Student: The target is a STAS domain-containing protein from Paracoccaceae, possibly just one domain of it, and the design is an 89-residue minibinder.

Target: MVSGISLPENLDLGGASAFAEQLLGLRGENLGLDASAVQRLSGVGLEVLVAAALQWRADGKALEIIGWSEAALQALETLGASPSELFDEV

Starting binder: MKSNEEKVKILEEYAEKIIKIFGDEEVAREIKELVEKVKEKVEEGAEKEIVEELIEEVSVKVAKAMKRIKPKAPEELLEVQAEYYKKLQ

Where do they meet?

Tutor: Mainly on the target's helices, where Glu47 lies among nonpolar residues such as Val44, Val48, Val50 and Ala51. The binder covers them with its third and fourth helices. All structures and binding outcomes here are predicted, not measured. We compare each binder mutant with the reference, the best design so far.

Student: Do arginine in place of Tyr14 and aspartate in place of Ala82 improve binding?

Tutor: No, predicted binding is far worse. Arg14 trades a hydrogen bond to the target's Glu47 for a salt bridge, but Asp82 loses a backbone hydrogen bond to the target's Ser17 and sits near its Glu21. Repulsion between those acids may contribute, though neither mutation is tested alone.

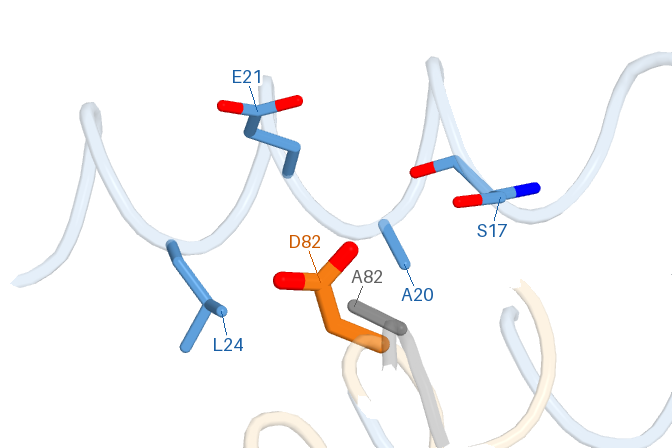
Aspartate in place of Ala82 near the target's Ser17, Glu21 and Leu24, with the old side chain gray, the new orange and target residues blue. The close-ups each come from a single predicted structure, whose polar contacts are dashed; some don't hold up in repeat predictions, and the text doesn't count them.

Student: Does binding survive aspartate in place of Ser59 and leucine in place of Val60?

Tutor: Yes, it is predicted to stay intact. Asp59 brings a like charge close to the target's Glu47, while Leu60 rests against its Leu79, which valine hardly reached. The two effects may offset each other.

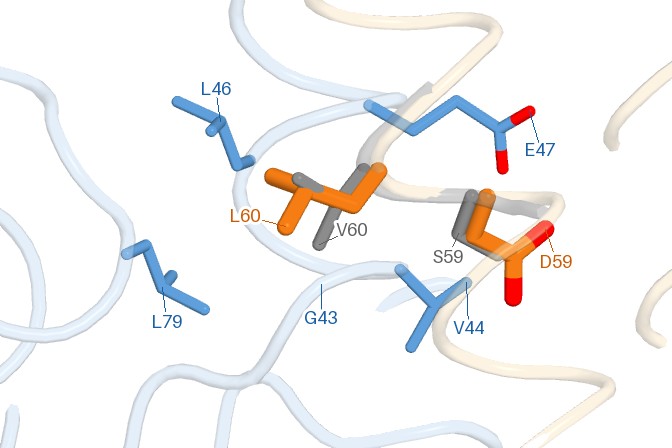
Aspartate in place of Ser59 and leucine in place of Val60, with the target's Glu47 and Leu79.

Student: How do leucine in place of Glu79 and asparagine in place of Lys86 compare with the reference?

Tutor: They match it in predicted binding. Leu79 in the binder makes fuller contact with the target's Leu24, while position 86 still only grazes its Ser17. Both positions seem peripheral.

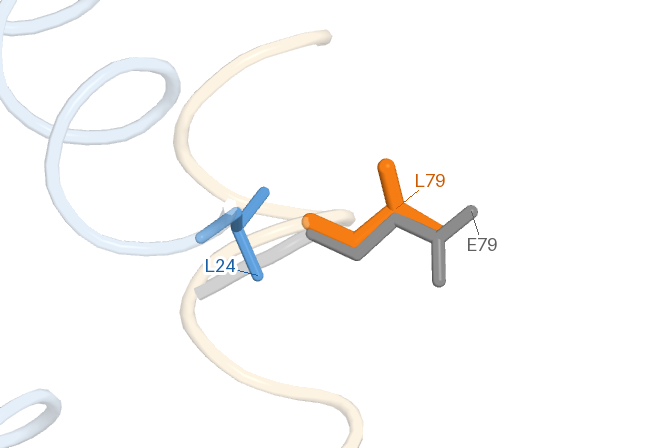
Leucine in place of Glu79, beside the target's Leu24.

Student: Are phenylalanine in place of Met66 and methionine in place of Glu75 a gain or a loss?

Tutor: Seemingly neither, by the prediction. Phe66 keeps methionine's contacts with the target's Val50 and Leu54 but loses Glu47 and Ala51. Met75 gains a backbone hydrogen bond to the target's Arg27.

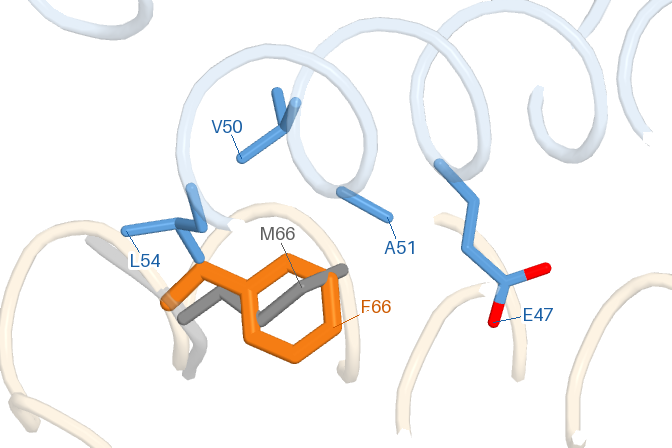
Phenylalanine in place of Met66, with the target's Glu47, Val50, Ala51 and Leu54.

Student: What do tryptophan in place of Glu56 and leucine in place of Tyr85 do to affinity?

Tutor: They leave predicted affinity about where it is. Trp56 exchanges hydrogen bonds to the target's Ser42, Gly43 and Val44 for packing. Leu85 loses the target's Val48 and the hydrogen bond to Glu47, but still covers Leu13, Ala16, Ser17 and Val44. Nonpolar contact may compensate for the lost bonds.

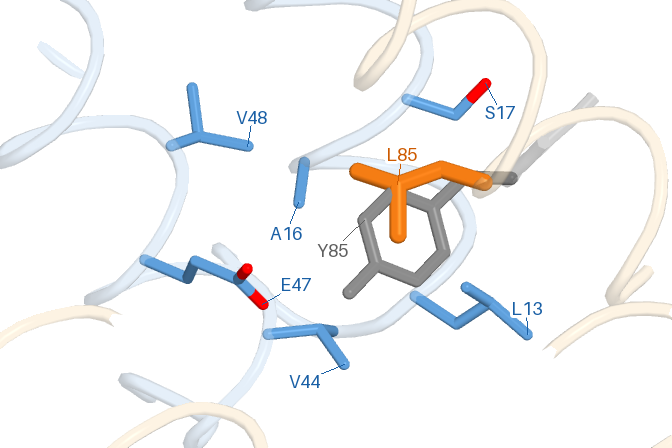
Leucine in place of Tyr85, among the target's Leu13, Ala16, Val44 and Glu47.

Student: Is binding better with phenylalanine in place of Leu78 and isoleucine in place of Lys86?

Tutor: No, it is modelled as worse. Phe78 keeps leucine's contacts, including the target's Leu24, Ala51 and Ala52, and adds Ala20, while Ile86 meets its Glu21. However, the binder's Tyr85 loses the target's Leu13. The larger ring may unsettle the fourth helix, though isoleucine could also be responsible.

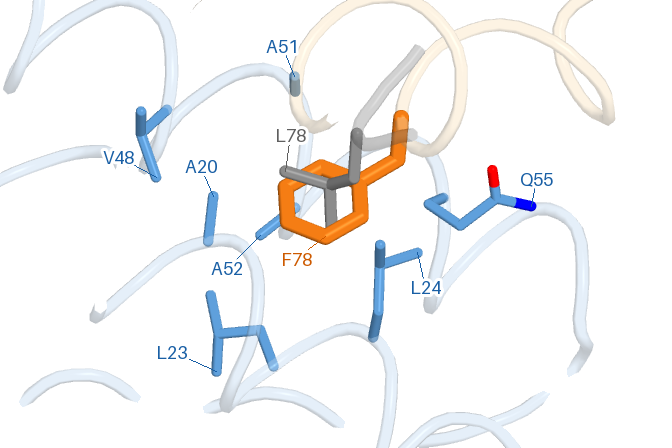
Phenylalanine in place of Leu78, among the target's Ala20, Leu24, Ala51 and Gln55.

Student: Does binding hold up with asparagine in place of Ser59 and asparagine in place of Glu76?

Tutor: Yes, the prediction is about the same. Asn59 keeps serine's contacts and adds a hydrogen bond to the target's Glu47, but the binder's Glu56 loses its bonds to Ser42 and Val44, perhaps an even trade. Position 76 stays at the fringe.

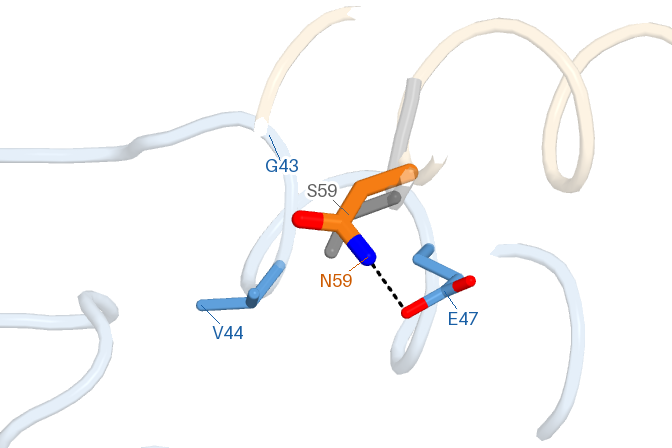
Asparagine in place of Ser59, beside the target's Gly43, Val44 and Glu47.

Student: With valine in place of Ala63 and arginine in place of Gln81, does the mutant match, exceed or fall short of the reference?

Tutor: It falls short in predicted binding. Val63 meets the target's Leu46 and Glu47, as alanine does, and Arg81 turns a hydrogen bond to Glu47 into a salt bridge. Yet the binder's Leu77 and Leu78 both lose the target's Ala51, suggesting that added bulk at either position disturbs the fit.

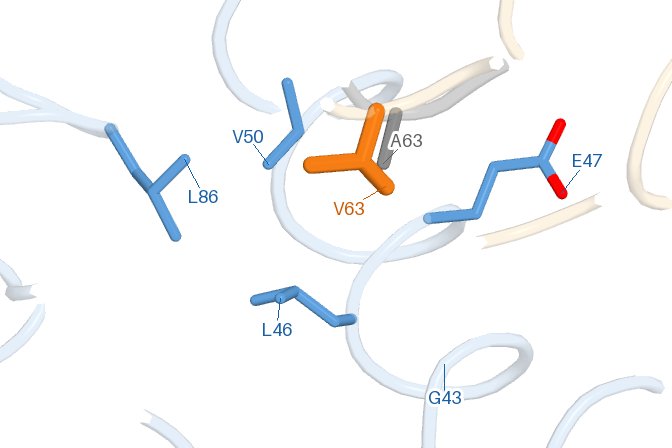
Valine in place of Ala63, facing the target's Leu46 and Glu47.

Student: Do leucine in place of Met66 and methionine in place of Glu79 help or hurt?

Tutor: The prediction is a wash. Leu66 loses the target's Glu47 but retains Val50, Ala51 and Leu54, a patch that seems to accept various hydrophobic side chains. Met79 only brushes the target's Leu24.

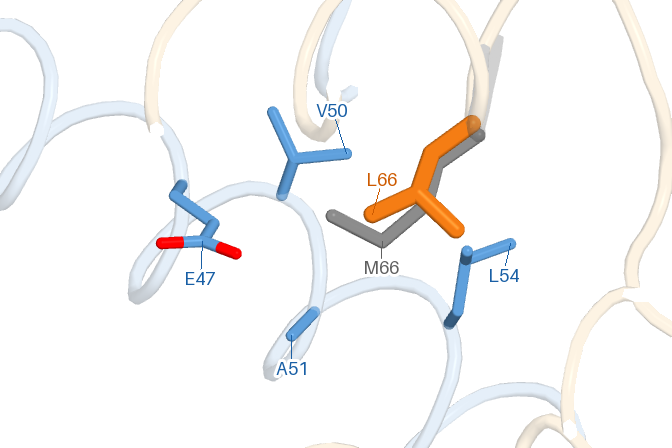
Leucine in place of Met66, against the target's Val50, Ala51 and Leu54.

Student: How does affinity respond to histidine in place of Glu75 and threonine in place of Leu77?

Tutor: Computed affinity hardly moves. His75 reaches the target's Ala58 and hydrogen-bonds to its Asp59, where glutamate made little contact. Thr77, though smaller and more polar than leucine, still meets the target's Ala51.

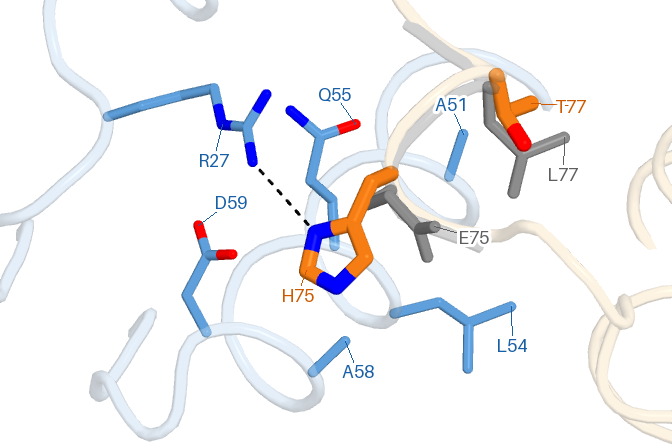
Histidine in place of Glu75 and threonine in place of Leu77, near the target's Ala51, Ala58 and Asp59.

Student: Do arginine in place of Lys64 and leucine in place of Met66 strengthen binding?

Tutor: No, expected binding stays about the same. Arginine donates a hydrogen bond to the backbone of the target's Leu79 just as lysine does, and Leu66 again covers the target's Val50, Ala51 and Leu54.

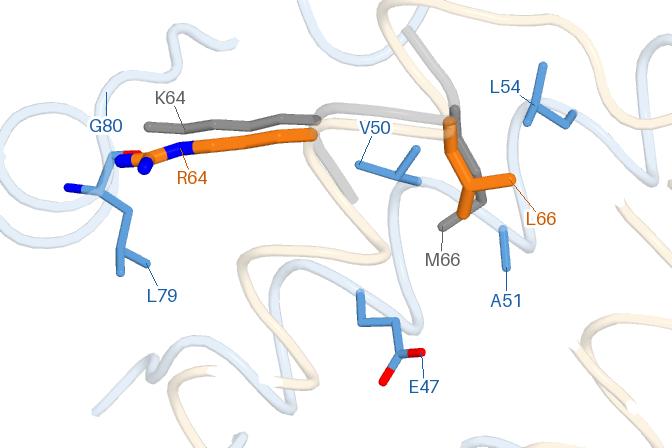
Arginine in place of Lys64 and leucine in place of Met66, with the target's Val50, Leu54 and Leu79.

Student: Does binding withstand valine in place of Ser59 and tyrosine in place of Glu76?

Tutor: No, it is predicted to weaken greatly. Val59 touches the same target residues as serine, Tyr76 hardly touches any, and the binder's Glu56 loses bonds to the target's Ser42 and Val44. Those bonds also vanish harmlessly with Asn59, so contacts alone don't explain this. Valine's branching close to the backbone may fit poorly, but tyrosine isn't ruled out.

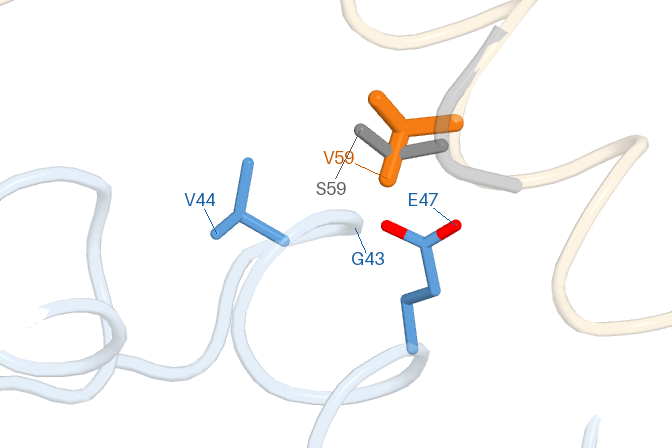
Valine in place of Ser59, against the target's Gly43, Val44 and Glu47.

Student: Where do valine in place of Lys67 and methionine in place of Gln81 stand against the reference?

Tutor: About level in predicted binding. Val67 gives up hydrogen bonds to the backbone of the target's Glu85 and Leu86 but still lies against Val50 and Leu86. Met81 replaces a hydrogen bond to the target's Glu47 with wider packing that includes Val48 and Ala51.

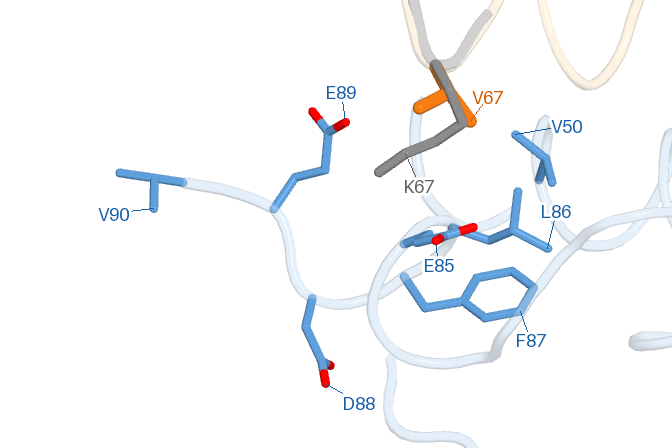
Valine in place of Lys67, near the target's Val50, Glu85 and Leu86.

Student: Are aspartate in place of Glu56 and methionine in place of Leu77 a gain or a loss?

Tutor: A predicted gain, so this mutant becomes the reference. Asp56 keeps the hydrogen bonds to the target's Ser42 and the backbone of Gly43 and Val44, and now also nestles against Ser42 and Gly43. A shorter acid may cap the start of that target helix more snugly. Met77 meets the target's Ala51 as leucine did, and could share the credit.

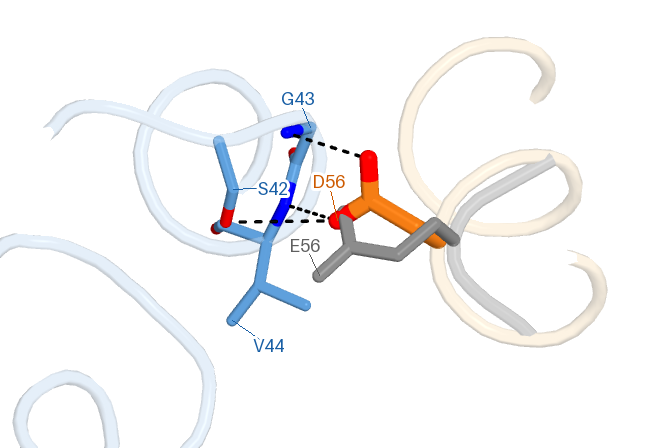
Aspartate in place of Glu56, at the target's Ser42, Gly43 and Val44.

Student: What happens to affinity with isoleucine in place of Val62 and valine in place of Gln81?

Tutor: Little, in the prediction. Ile62 leans on the target's Glu47 as valine does. Val81, like methionine there, drops the hydrogen bond to Glu47 and adds the target's Val48 and Ala51, so that bond looks replaceable.

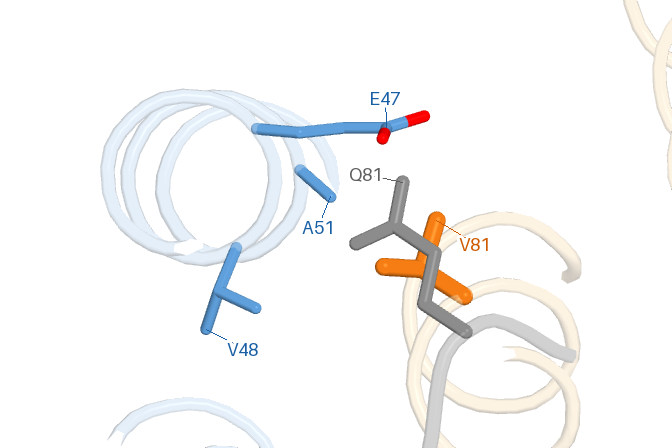
Valine in place of Gln81, with the target's Glu47, Val48 and Ala51.

Student: Do tyrosine in place of Pro74 and methionine in place of Tyr85 improve binding?

Tutor: No, computed binding is worse. Tyr74 lies against the target's Leu54, Gln55 and Ala58, where proline makes little contact. Met85 loses the target's Leu13 and the hydrogen bond to Glu47, and the binder's Asp56 loses bonds to Ser42 and Val44. Leu85 does without the Glu47 bond, so losing Leu13 or replacing proline seems the likelier cause.

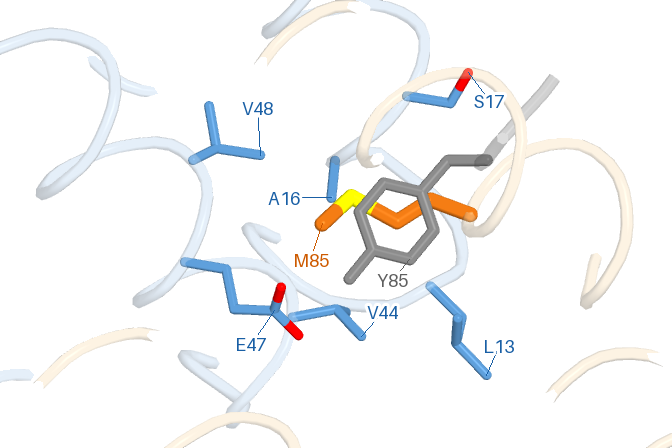
Methionine in place of Tyr85, among the target's Leu13, Val44, Glu47 and Val48.

Student: Does binding survive serine in place of Asp56 and glutamine in place of Val60?

Tutor: Yes, it is modelled as intact. Ser56 scarcely reaches the target residues that aspartate bonds to, but Gln60 gains packing and a hydrogen bond to the backbone of the target's Leu79, which may compensate.

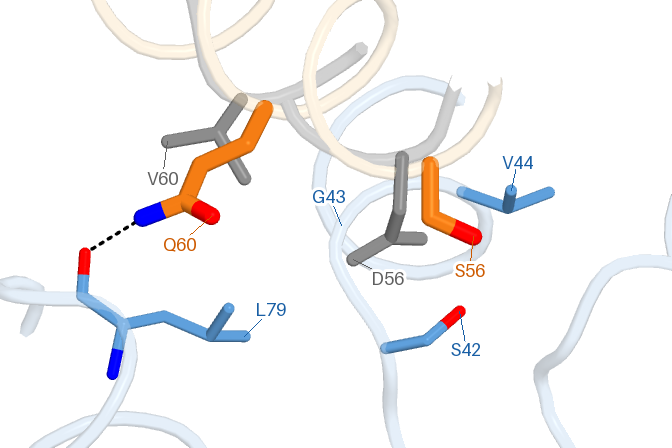
Serine in place of Asp56 and glutamine in place of Val60, near the target's Ser42 and Leu79.

Student: How do alanine in place of Val60 and asparagine in place of Glu75 measure up to the reference?

Tutor: They retain its predicted binding. Before and after, position 60 just skims the target's Gly43 and Leu79, and position 75 its Gln55 and Ala58, so there seems little to lose.

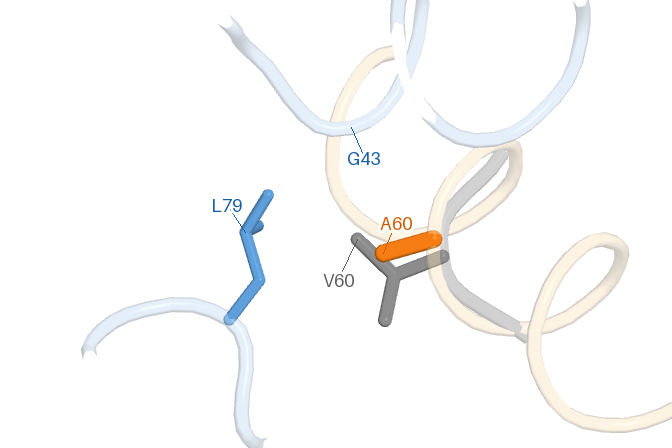
Alanine in place of Val60, near the target's Gly43 and Leu79.

Student: Do alanine in place of Ser59 and glycine in place of Val60 help or hurt?

Tutor: They are predicted to help, giving a new reference. Ala59 stays against the target's Val44 and Glu47, dropping serine's contact with Gly43 and its hydrogen bond to Glu47. Gly60 makes almost no contact, but the binder's Asp56 now rests on the target's Val44, and Lys64 on its Gly80. Smaller residues may let the helix settle closer, though neither mutation is isolated.

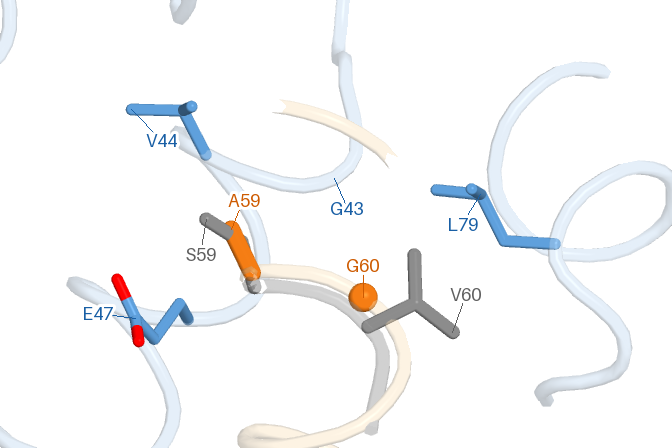
Alanine in place of Ser59 and glycine in place of Val60, with the target's Gly43, Val44, Glu47 and Leu79.

Student: Which design is best overall?

Tutor: That one, carrying Asp56, Ala59, Gly60 and Met77. It is predicted to bind better than the start, with a confidently modelled interface.

Final binder: MKSNEEKVKILEEYAEKIIKIFGDEEVAREIKELVEKVKEKVEEGAEKEIVEELIDEVAGKVAKAMKRIKPKAPEEMLEVQAEYYKKLQ

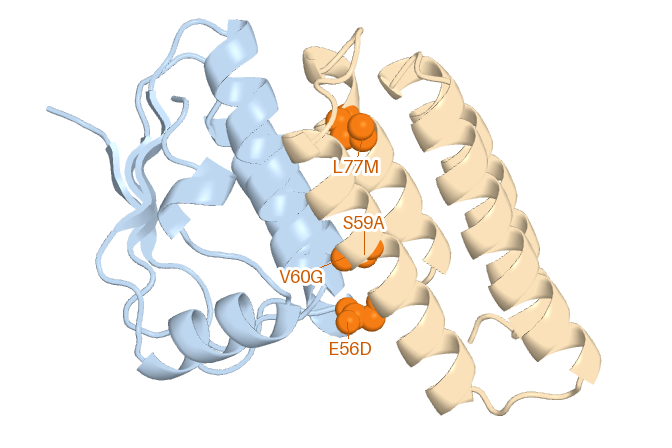
The final complex, with the target pale blue, the binder pale orange and side chains that differ from the start as orange spheres.

Student: So what does this target want from a binder?

Tutor: The predictions favor a close, largely hydrophobic fit. On the binder's third helix, that means aspartate at 56 for the target's Ser42, Gly43 and Val44, small residues at 59, 60 and 63, a hydrogen-bond donor at 64, and a hydrophobic residue at 66 over the target's Val50 and Leu54. On the fourth, it means methionine at 77, leucine at 78, alanine at 82, and tyrosine or leucine at 85, reaching the target's Leu13. The binder's Tyr14 and Tyr85 hydrogen-bond to the target's Glu47, while position 81 can be glutamine or nonpolar.

Extra contacts at the rim bring no clear predicted benefit, and both mutants with an arginine bridging to Glu47 fare worse. Since the mutations come in pairs, the cautions are tentative: avoid an acid at 82 near the target's Glu21, valine at 59 or 63, an aromatic ring at 74 or 78, and methionine at 85.